Mutating a minibinder against a Myxococcus DUF1902 domain-containing protein

The surface this minibinder covers on its target, a DUF1902 domain-containing protein from Myxococcus, is built around two helices. One, near the N-terminus, presents leucines and an arginine before running into a short loop, and the other is largely acidic. The N-terminal tail and a tyrosine-bearing strand near the C-terminus complete the site.

Target sequence: MSTPNRSSLVHLSLQRALLGAIPSRLRAVTVRFDDTKVHFEAFFDGAIRDEDRETMSEVETELIADFPDDHEISHELIRLDPPALIPKDRAWVYYRQES

Starting binder, 89 residues and mostly helical: MSEEEERRERRRIWELAYELYEEFGDDEEAVMAEIERVANGSDNEEARRILRNLLNNRFGGDEFENPRDAQMLLLLTLADIIVRIERAQ

This is the structural model for those sequences.
């Protein structure tokens, strides 16, 4: 298999990084990227705790490890309580099952 | 783990995933069965947590229509679990 295209690499790298570190209150992760930048947004149910900040920083560190040093990798934590809807104009990478 | 060690481990995981693609191809059911066998067959808590997260959550959603990427996520997950189990030994 040849190297994944840019979009595939970004999504796969972030999805794998998330698999080991999904806090129970994480509702969704969305991503935006260009040739040298990757930015993900993590949406939380309820107040964002210091543990959540640390977990998402660890996700960012794993994401950084998959890209060359000239990349800018960043994230943002956003509180968005149910029943508010996750914005649909985003490319989402992870979505918590909500019933 | 240092940044250099993290990069080496991530590279190994990606390389193993490509090797697993040669074995499993696009056979989703076979890869899922192997993930379950390997994770449940070990006492590694991280591997089991990864399996639970994979089964209980949605990745890629409607925006992620490339079936090869869905299969690659499973192969990367299997590779990740294998590497974690080996490291714990």
């Amino acid at each position: 298999m040849s190297t994944p295209n840019r979009s595939s690499l970004v999504h796969l790298s972030l999805q794998r990084a998330l698999l080991g570190a999904i806090p129970s209150r994480l509702r969704a992760v969305t991503v935006r990227f260009d040739d040298t930048k990757v930015h993900f947004e993590a949406f939380f149910d309820g107040a964002i705790r210091d543990e959540d900040r640390e977990t998402m920083s660890e996700v960012e560190t794993e994401l950084i490890a998959d890209f060359p040093d000239d990349h800018e990798i960043s994230h943002e934590l956003i509180r968005l309580d149910p029943p508010a809807l996750i914005p649909k104009d985003r490319a989402w990478v992870y979505y918590r099952q909500e019933s | 783990m240092s940044e250099e060690e993290e990069r080496r481990e991530r590279r190994r995981i990606w390389e193993l995933a490509y090797e697993l693609y040669e074995e499993f191809g696009d056979d989703e059911e076979a890869v899922m069965a192997e993930i379950e066998r390997v994770a449940n067959g070990s006492d590694n808590e991280e591997a089991r947590r990864i399996l639970r997260n994979l089964l209980n959550n949605r990745f890629g959603g409607d925006e992620f229509e490339n079936p090869r990427d869905a299969q690659m996520l499973l192969l990367l997950t299997l590779a990740d679990i294998i590497v974690r189990i080996e490291r714990a030994q």

All structures and outcomes here are computed, so they reflect a model's assessment of the interface and no measurement of binding. Each mutant is made from the best design so far, which I call the reference, and is compared with it.

1. Histidine in place of Trp14, in binder helix 1, is expected to reduce affinity sharply. The tryptophan lies against target Leu9, Leu12 and Ser13 and hydrogen bonds to Asp66, so it spans both target helices. With histidine, the model cannot place the binder reliably. The smaller, more polar ring probably fails to cover the leucines, though there are no dependable new contacts to check this against.

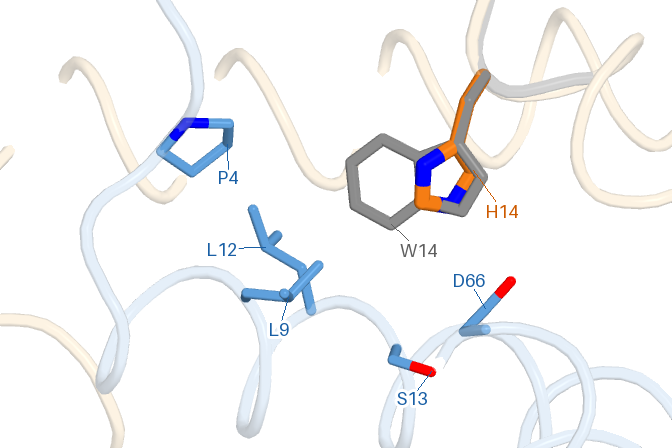
Histidine (orange) in place of Trp14 (gray), overlaid on the reference pose, with target Pro4, Leu9, Leu12, Ser13 and Asp66 in blue. In every panel, a dashed line is a polar contact in that particular model; a bond that most other predictions lack is treated as absent in the text.

2. With glutamine in place of Leu76, in helix 4, predicted affinity is lower. Leucine rests on target Leu12 and Arg16, whereas glutamine only grazes Arg16. The hydrogen bond from binder Arg49 to the backbone of target Gly20 also disappears. A leucine and the hydrocarbon stem of an arginine make a greasy surface, which presumably suits an amide poorly.

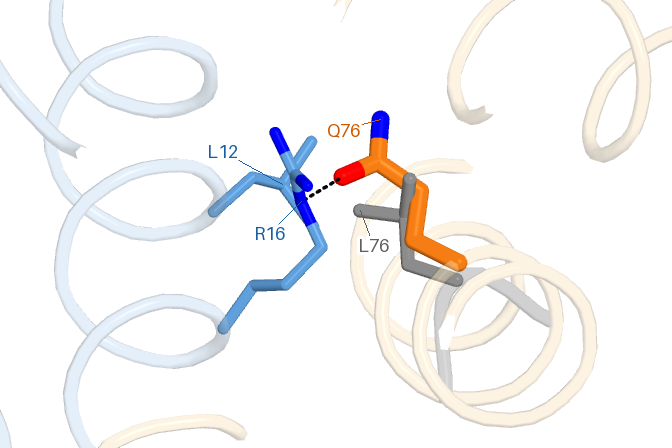
Glutamine in place of Leu76, with target Leu12 and Arg16.

3. Tyrosine in place of Glu6, in helix 1, is expected to enhance affinity. The glutamate sits near target Glu62, putting negative charges side by side. Tyrosine is neutral and lies against both Thr61 and Glu62. Relief of repulsion and added packing may each contribute, and this mutant becomes the reference.

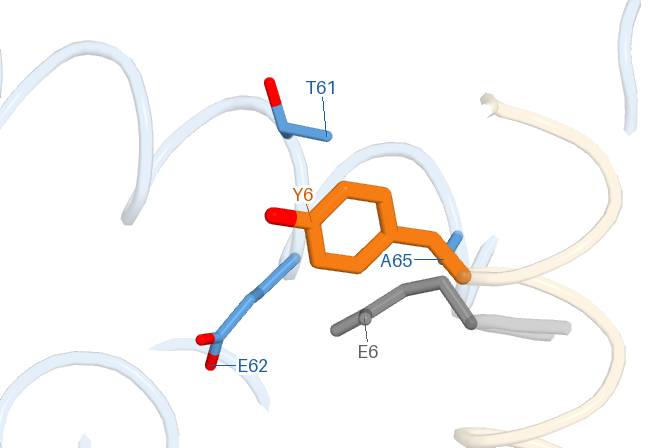
Tyrosine in place of Glu6, with target Thr61, Glu62 and Ala65.

4. The mutant with phenylalanine in place of Asn53, in helix 3, ranks far lower. Asparagine touches target Leu19 and Ile22 and hydrogen bonds to the Leu19 backbone. Phenylalanine keeps Ile22 and reaches Tyr94 but gives up Leu19. Its ring cannot replace the hydrogen bond, which suggests that this loop needs a polar partner for its backbone.

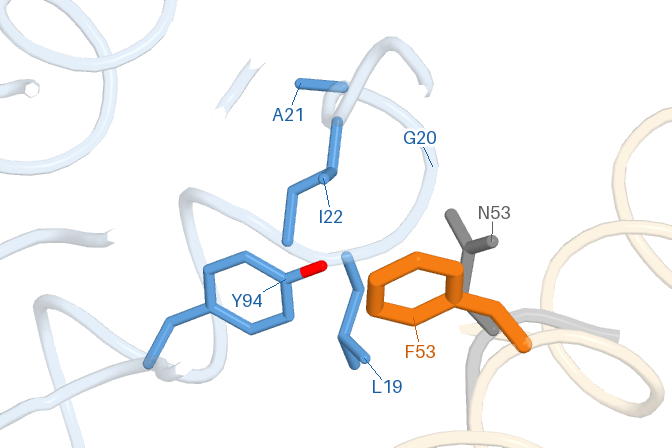
Phenylalanine in place of Asn53, with target Leu19 through Ile22 and Tyr94.

5. Put leucine in place of Thr77, in helix 4, and the modelled interaction gets much weaker. Both side chains contact target Leu19, and the mutant even adds packing elsewhere, against target Arg16 and Ser8. The contacts do not explain the drop. One possibility is that there is too little room for anything larger than threonine.

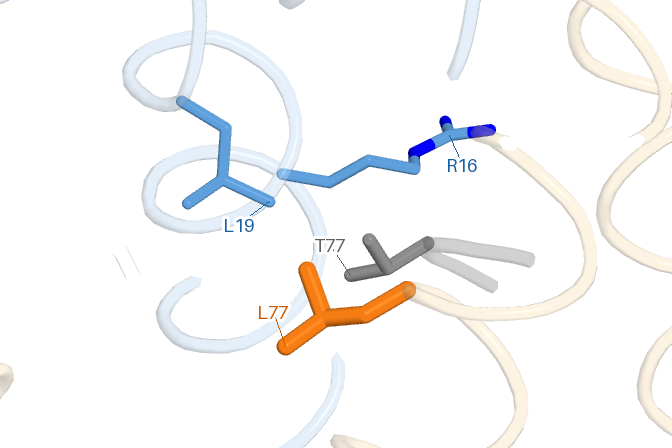
Leucine in place of Thr77, with target Arg16 and Leu19.

6. Glutamate in place of Thr77 gives a far lower predicted affinity. Threonine sits against target Leu19, but the glutamate mutant has no trustworthy docked structure to inspect. Burying a charge beside a leucine is generally costly. Glutamate and leucine are also both larger than threonine, so tight space could account for both results.

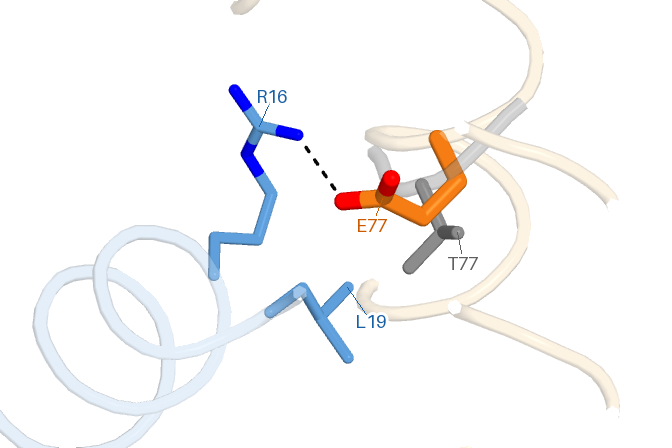
Glutamate in place of Thr77, with target Arg16 and Leu19.

7. With phenylalanine in place of Arg7, in helix 1, the design is expected to be a much weaker binder. Arginine lies across target Ala65, hydrogen bonds to the Phe67 backbone and forms a salt bridge with target Asp69. Phenylalanine retains only the Ala65 contact, so the value of this position appears to lie largely in the charged, hydrogen-bonding tip.

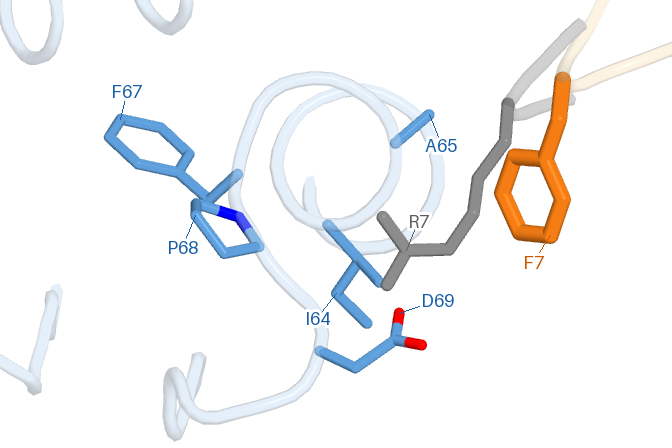
Phenylalanine in place of Arg7, with target Ile64, Ala65 and Phe67 through Asp69.

8. Tryptophan in place of Phe64, in the loop before helix 4, ranks lower. The larger ring keeps phenylalanine's contacts with target Leu12 and Gln15 and adds His11, while binder Asp80 stops packing against target Arg16. The extra bulk may shift how the binder sits, costing more than the added contact returns.

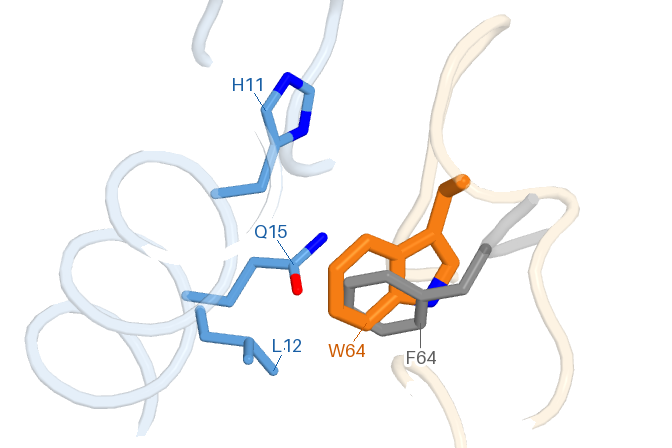
Tryptophan in place of Phe64, with target His11, Leu12 and Gln15.

9. Asparagine in place of Asp80, in helix 4, is expected to reduce affinity. Aspartate sits against target Arg16 in a salt bridge, while asparagine hardly reaches it. Some packing on target Asp66 and Gln15 is lost too. Because the two side chains are nearly the same size, the missing negative charge is the likeliest cause.

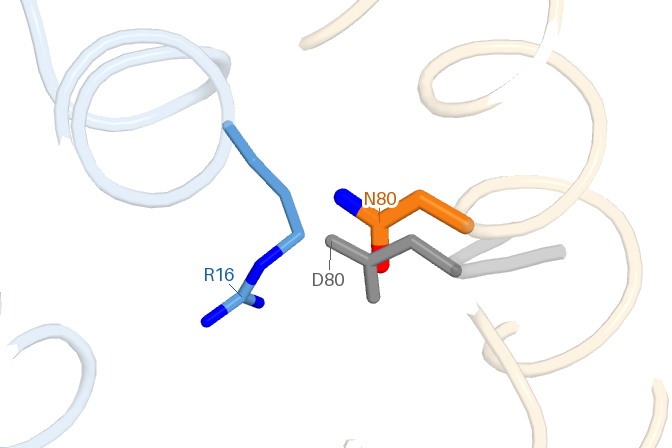
Asparagine in place of Asp80, with target Arg16.

10. With leucine in place of Glu3, at the start of helix 1, predicted affinity is higher. The glutamate lies close to another acid, target Asp69. Leucine instead makes a hydrophobic contact with target Ile64, and binder Tyr6 gains a hydrogen bond to target Glu58. Packing again seems to have replaced repulsion. The reference now carries both Leu3 and Tyr6.

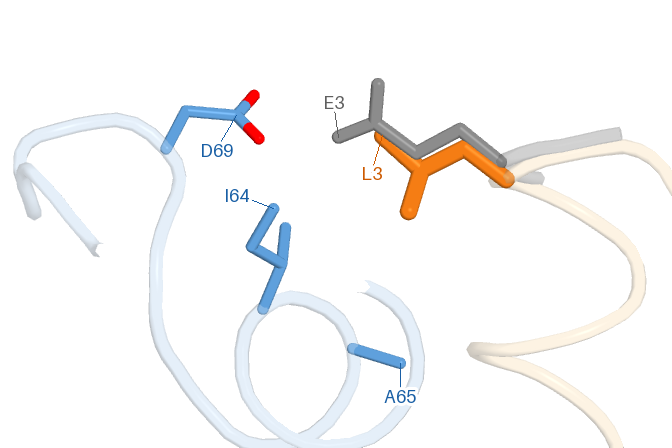
Leucine in place of Glu3, with target Ile64, Ala65 and Asp69.

11. Arginine in place of the binder's Met1 leaves predicted affinity about the same. Methionine has no persistent contact with the target, whereas arginine forms a salt bridge with target Glu58. An ion pair at a flexible chain end may gain little, because water competes for both charges. The reference keeps methionine.

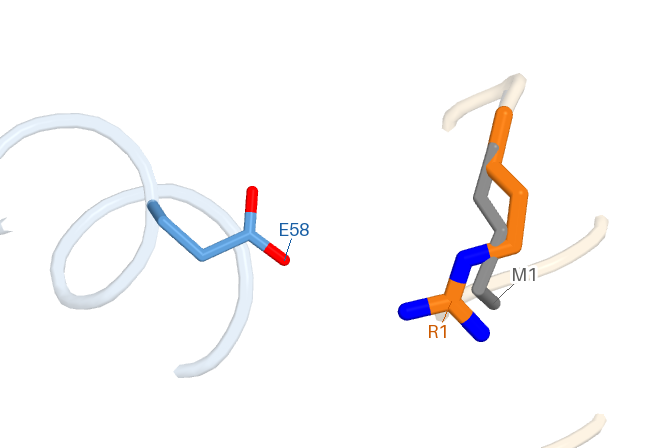
Arginine in place of binder Met1, with target Glu58.

12. Phenylalanine in place of Leu73, in helix 4, makes the modelled interaction weaker. Leucine contacts target Leu12 and Gln15, and the ring trades Leu12 for Leu19. Meanwhile binder Asn53 and Leu54 both lose their packing against Leu19, so the phenylalanine may be displacing neighbours that already fit well.

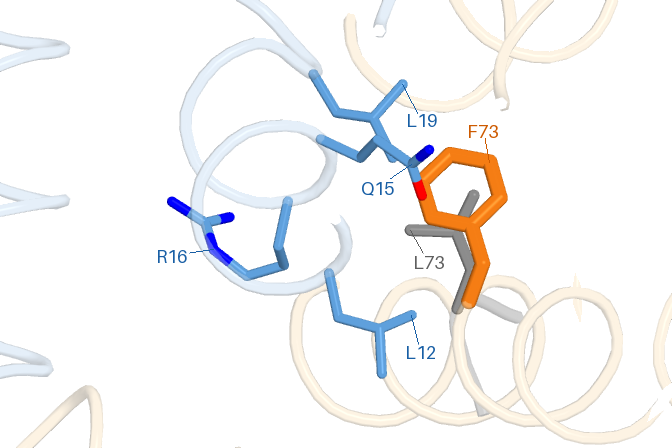
Phenylalanine in place of Leu73, with target Leu12, Gln15, Arg16 and Leu19.

13. The design with isoleucine in place of Tyr18, in helix 1, ranks far lower. Either residue touches target Met1, so the direct contact offers no explanation. Among several shifts elsewhere, binder Arg10 and Trp14 lose packing against target Ala65 and Asp66, respectively. Swapping a flat ring for a branched side chain may unsettle the seating of helix 1.

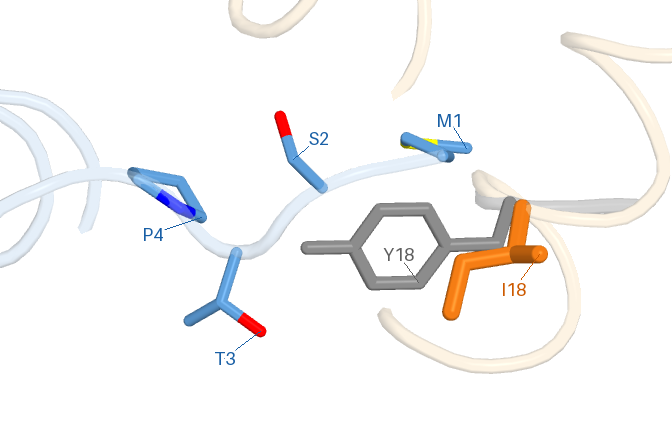
Isoleucine in place of Tyr18, with target Met1 through Pro4.

14. Arginine in place of Leu3 is expected to reduce affinity greatly. The packing against target Ile64 goes, arginine merely brushes target Asp69, and binder Tyr6 loses its hydrogen bond to target Glu58. A positive charge looks attractive near this acidic surface, but no salt bridge forms. With leucine ranking above side chains of either charge, hydrophobic contact seems to be what counts here.

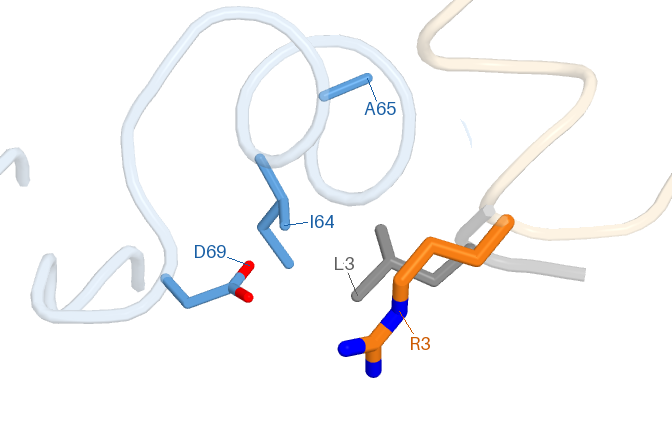
Arginine in place of Leu3, with target Ile64, Ala65 and Asp69.

15. With glycine in place of Asn57, in the loop after helix 3, the mutant is expected to be a weaker binder. Asparagine leans on target Tyr94 and hydrogen bonds to it, whereas glycine only skims Tyr94 and Tyr95. Binder Asn53 also rearranges its hydrogen bonds to the target backbone. The missing side chain and a looser loop are both plausible causes.

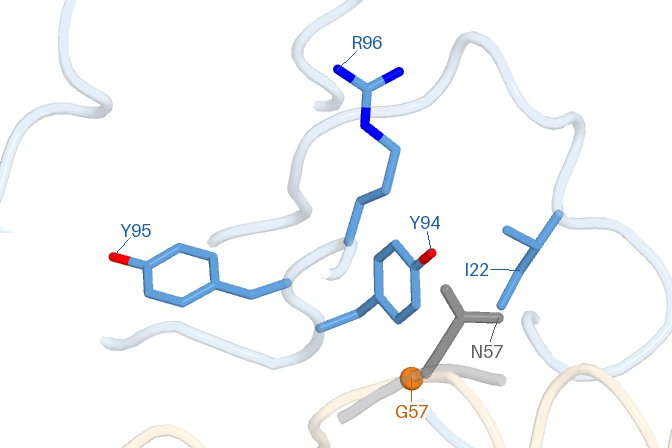
Glycine in place of Asn57, with target Ile22 and Tyr94 through Arg96.

16. Histidine in place of Gly61, further along that loop, ranks about level with the reference. Glycine makes only glancing contact with target Trp92, and histidine finds no lasting partner. The new side chain apparently adds nothing to the interface, and it is not kept.

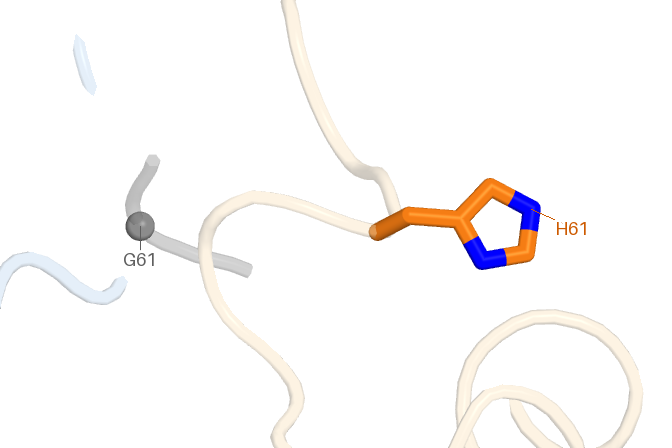
Histidine in place of Gly61, with the reference binder overlaid on the mutant's pose.

17. Isoleucine in place of Val38, in helix 2, leaves the modelled interaction essentially unchanged. Neither residue is in sustained contact with the target, and the few contact shifts elsewhere have no clear net effect. That fits a conservative mutation away from the binding face. Valine stays.

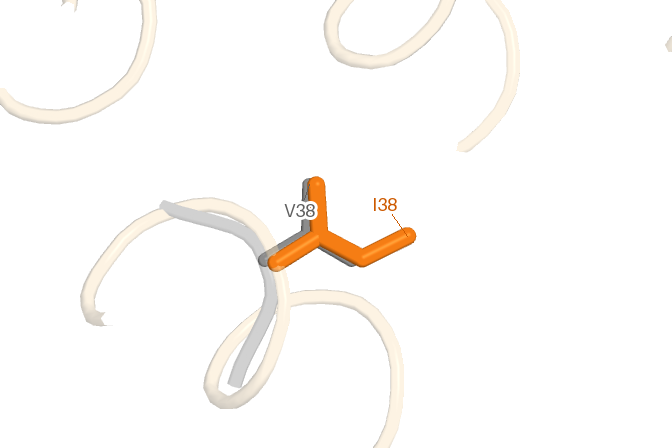
Isoleucine in place of Val38, with no target residue near enough to show.

18. With isoleucine in place of Asn53, predicted affinity is much lower. In the current reference, asparagine nestles against target Leu19, Gly20 and Ile22 and hydrogen bonds to the backbone of Gly20, Ala21 and Ile22. Isoleucine keeps only the packing against Ile22. An aliphatic side chain thus fares badly just as an aromatic one does, strengthening the case that the amide's hydrogen bonds matter.

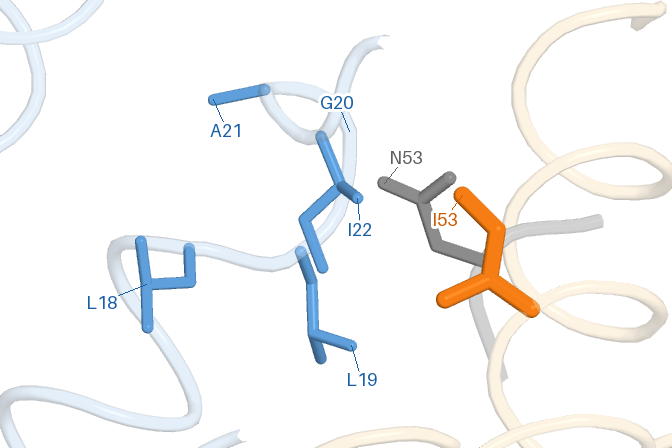
Isoleucine in place of Asn53, with target Leu18 through Ile22.

19. Tyrosine in place of Ile50, in helix 3, makes the modelled interaction far weaker. Both residues contact target Leu19 and Gly20, but the neighbours change. Binder Arg49 no longer rests on Gly20, and binder Asn53 loses its Leu19 packing and its hydrogen bond to the Gly20 backbone. The bulky ring probably disturbs the close fit between helix 3 and this loop.

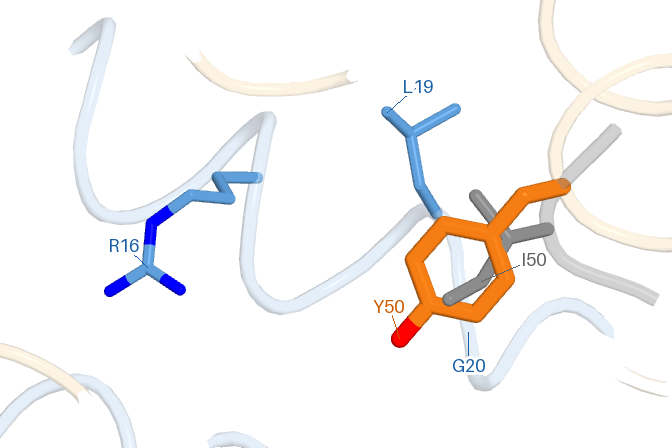
Tyrosine in place of Ile50, with target Arg16, Leu19 and Gly20.

The best design overall is mutant 10, with leucine in place of Glu3 and tyrosine in place of Glu6. It ranks far higher than the starting binder, and its interface is predicted with confidence.

Final sequence: MSLEEYRRERRRIWELAYELYEEFGDDEEAVMAEIERVANGSDNEEARRILRNLLNNRFGGDEFENPRDAQMLLLLTLADIIVRIERAQ

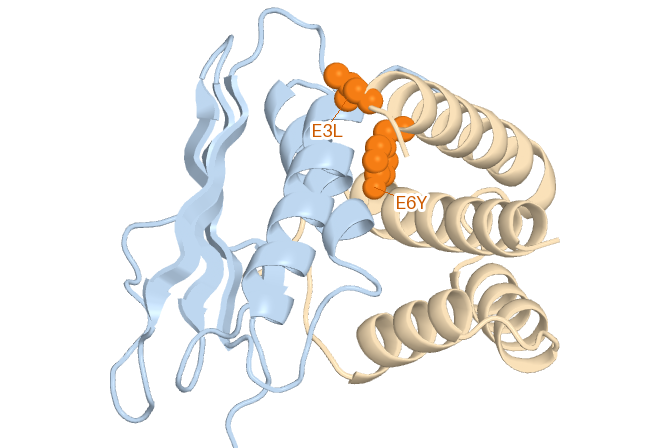
The final complex, with the target in pale blue, the binder in pale orange, and binder Leu3 and Tyr6 as orange spheres.

So what does this target want? Along its acidic helix, the predictions favor uncharged packing residues at the start of binder helix 1: leucine at position 3 against target Ile64, and tyrosine at position 6 against target Thr61 and Glu62. They favor charge where it forms a well-seated pair, as binder Arg7 does with target Asp69 and binder Asp80 with target Arg16. A further salt bridge at the binder's N-terminus makes no clear difference.

Over the target's N-terminal tail and leucine-bearing helix, the predictions favor aromatic Trp14 and Tyr18 on the binder, together with Phe64, Leu73 and Leu76. Around target Leu19 they favor the compact binder residues Ile50 and Thr77. Binder Asn53 and Asn57 supply the preferred hydrogen-bonding amides for the target's loop backbone and Tyr94, respectively.

The changes to avoid, on this modelled evidence, are acids at binder positions 3 and 6, arginine at 3, polar replacements at 14 and 76, loss of the ring at 18, hydrophobic residues at 53, glycine at 57, and loss of charge at 7 or 80. Larger side chains also rank lower wherever they are tried at 50, 64, 73 and 77, which suggests that the centre of the interface has little room to spare.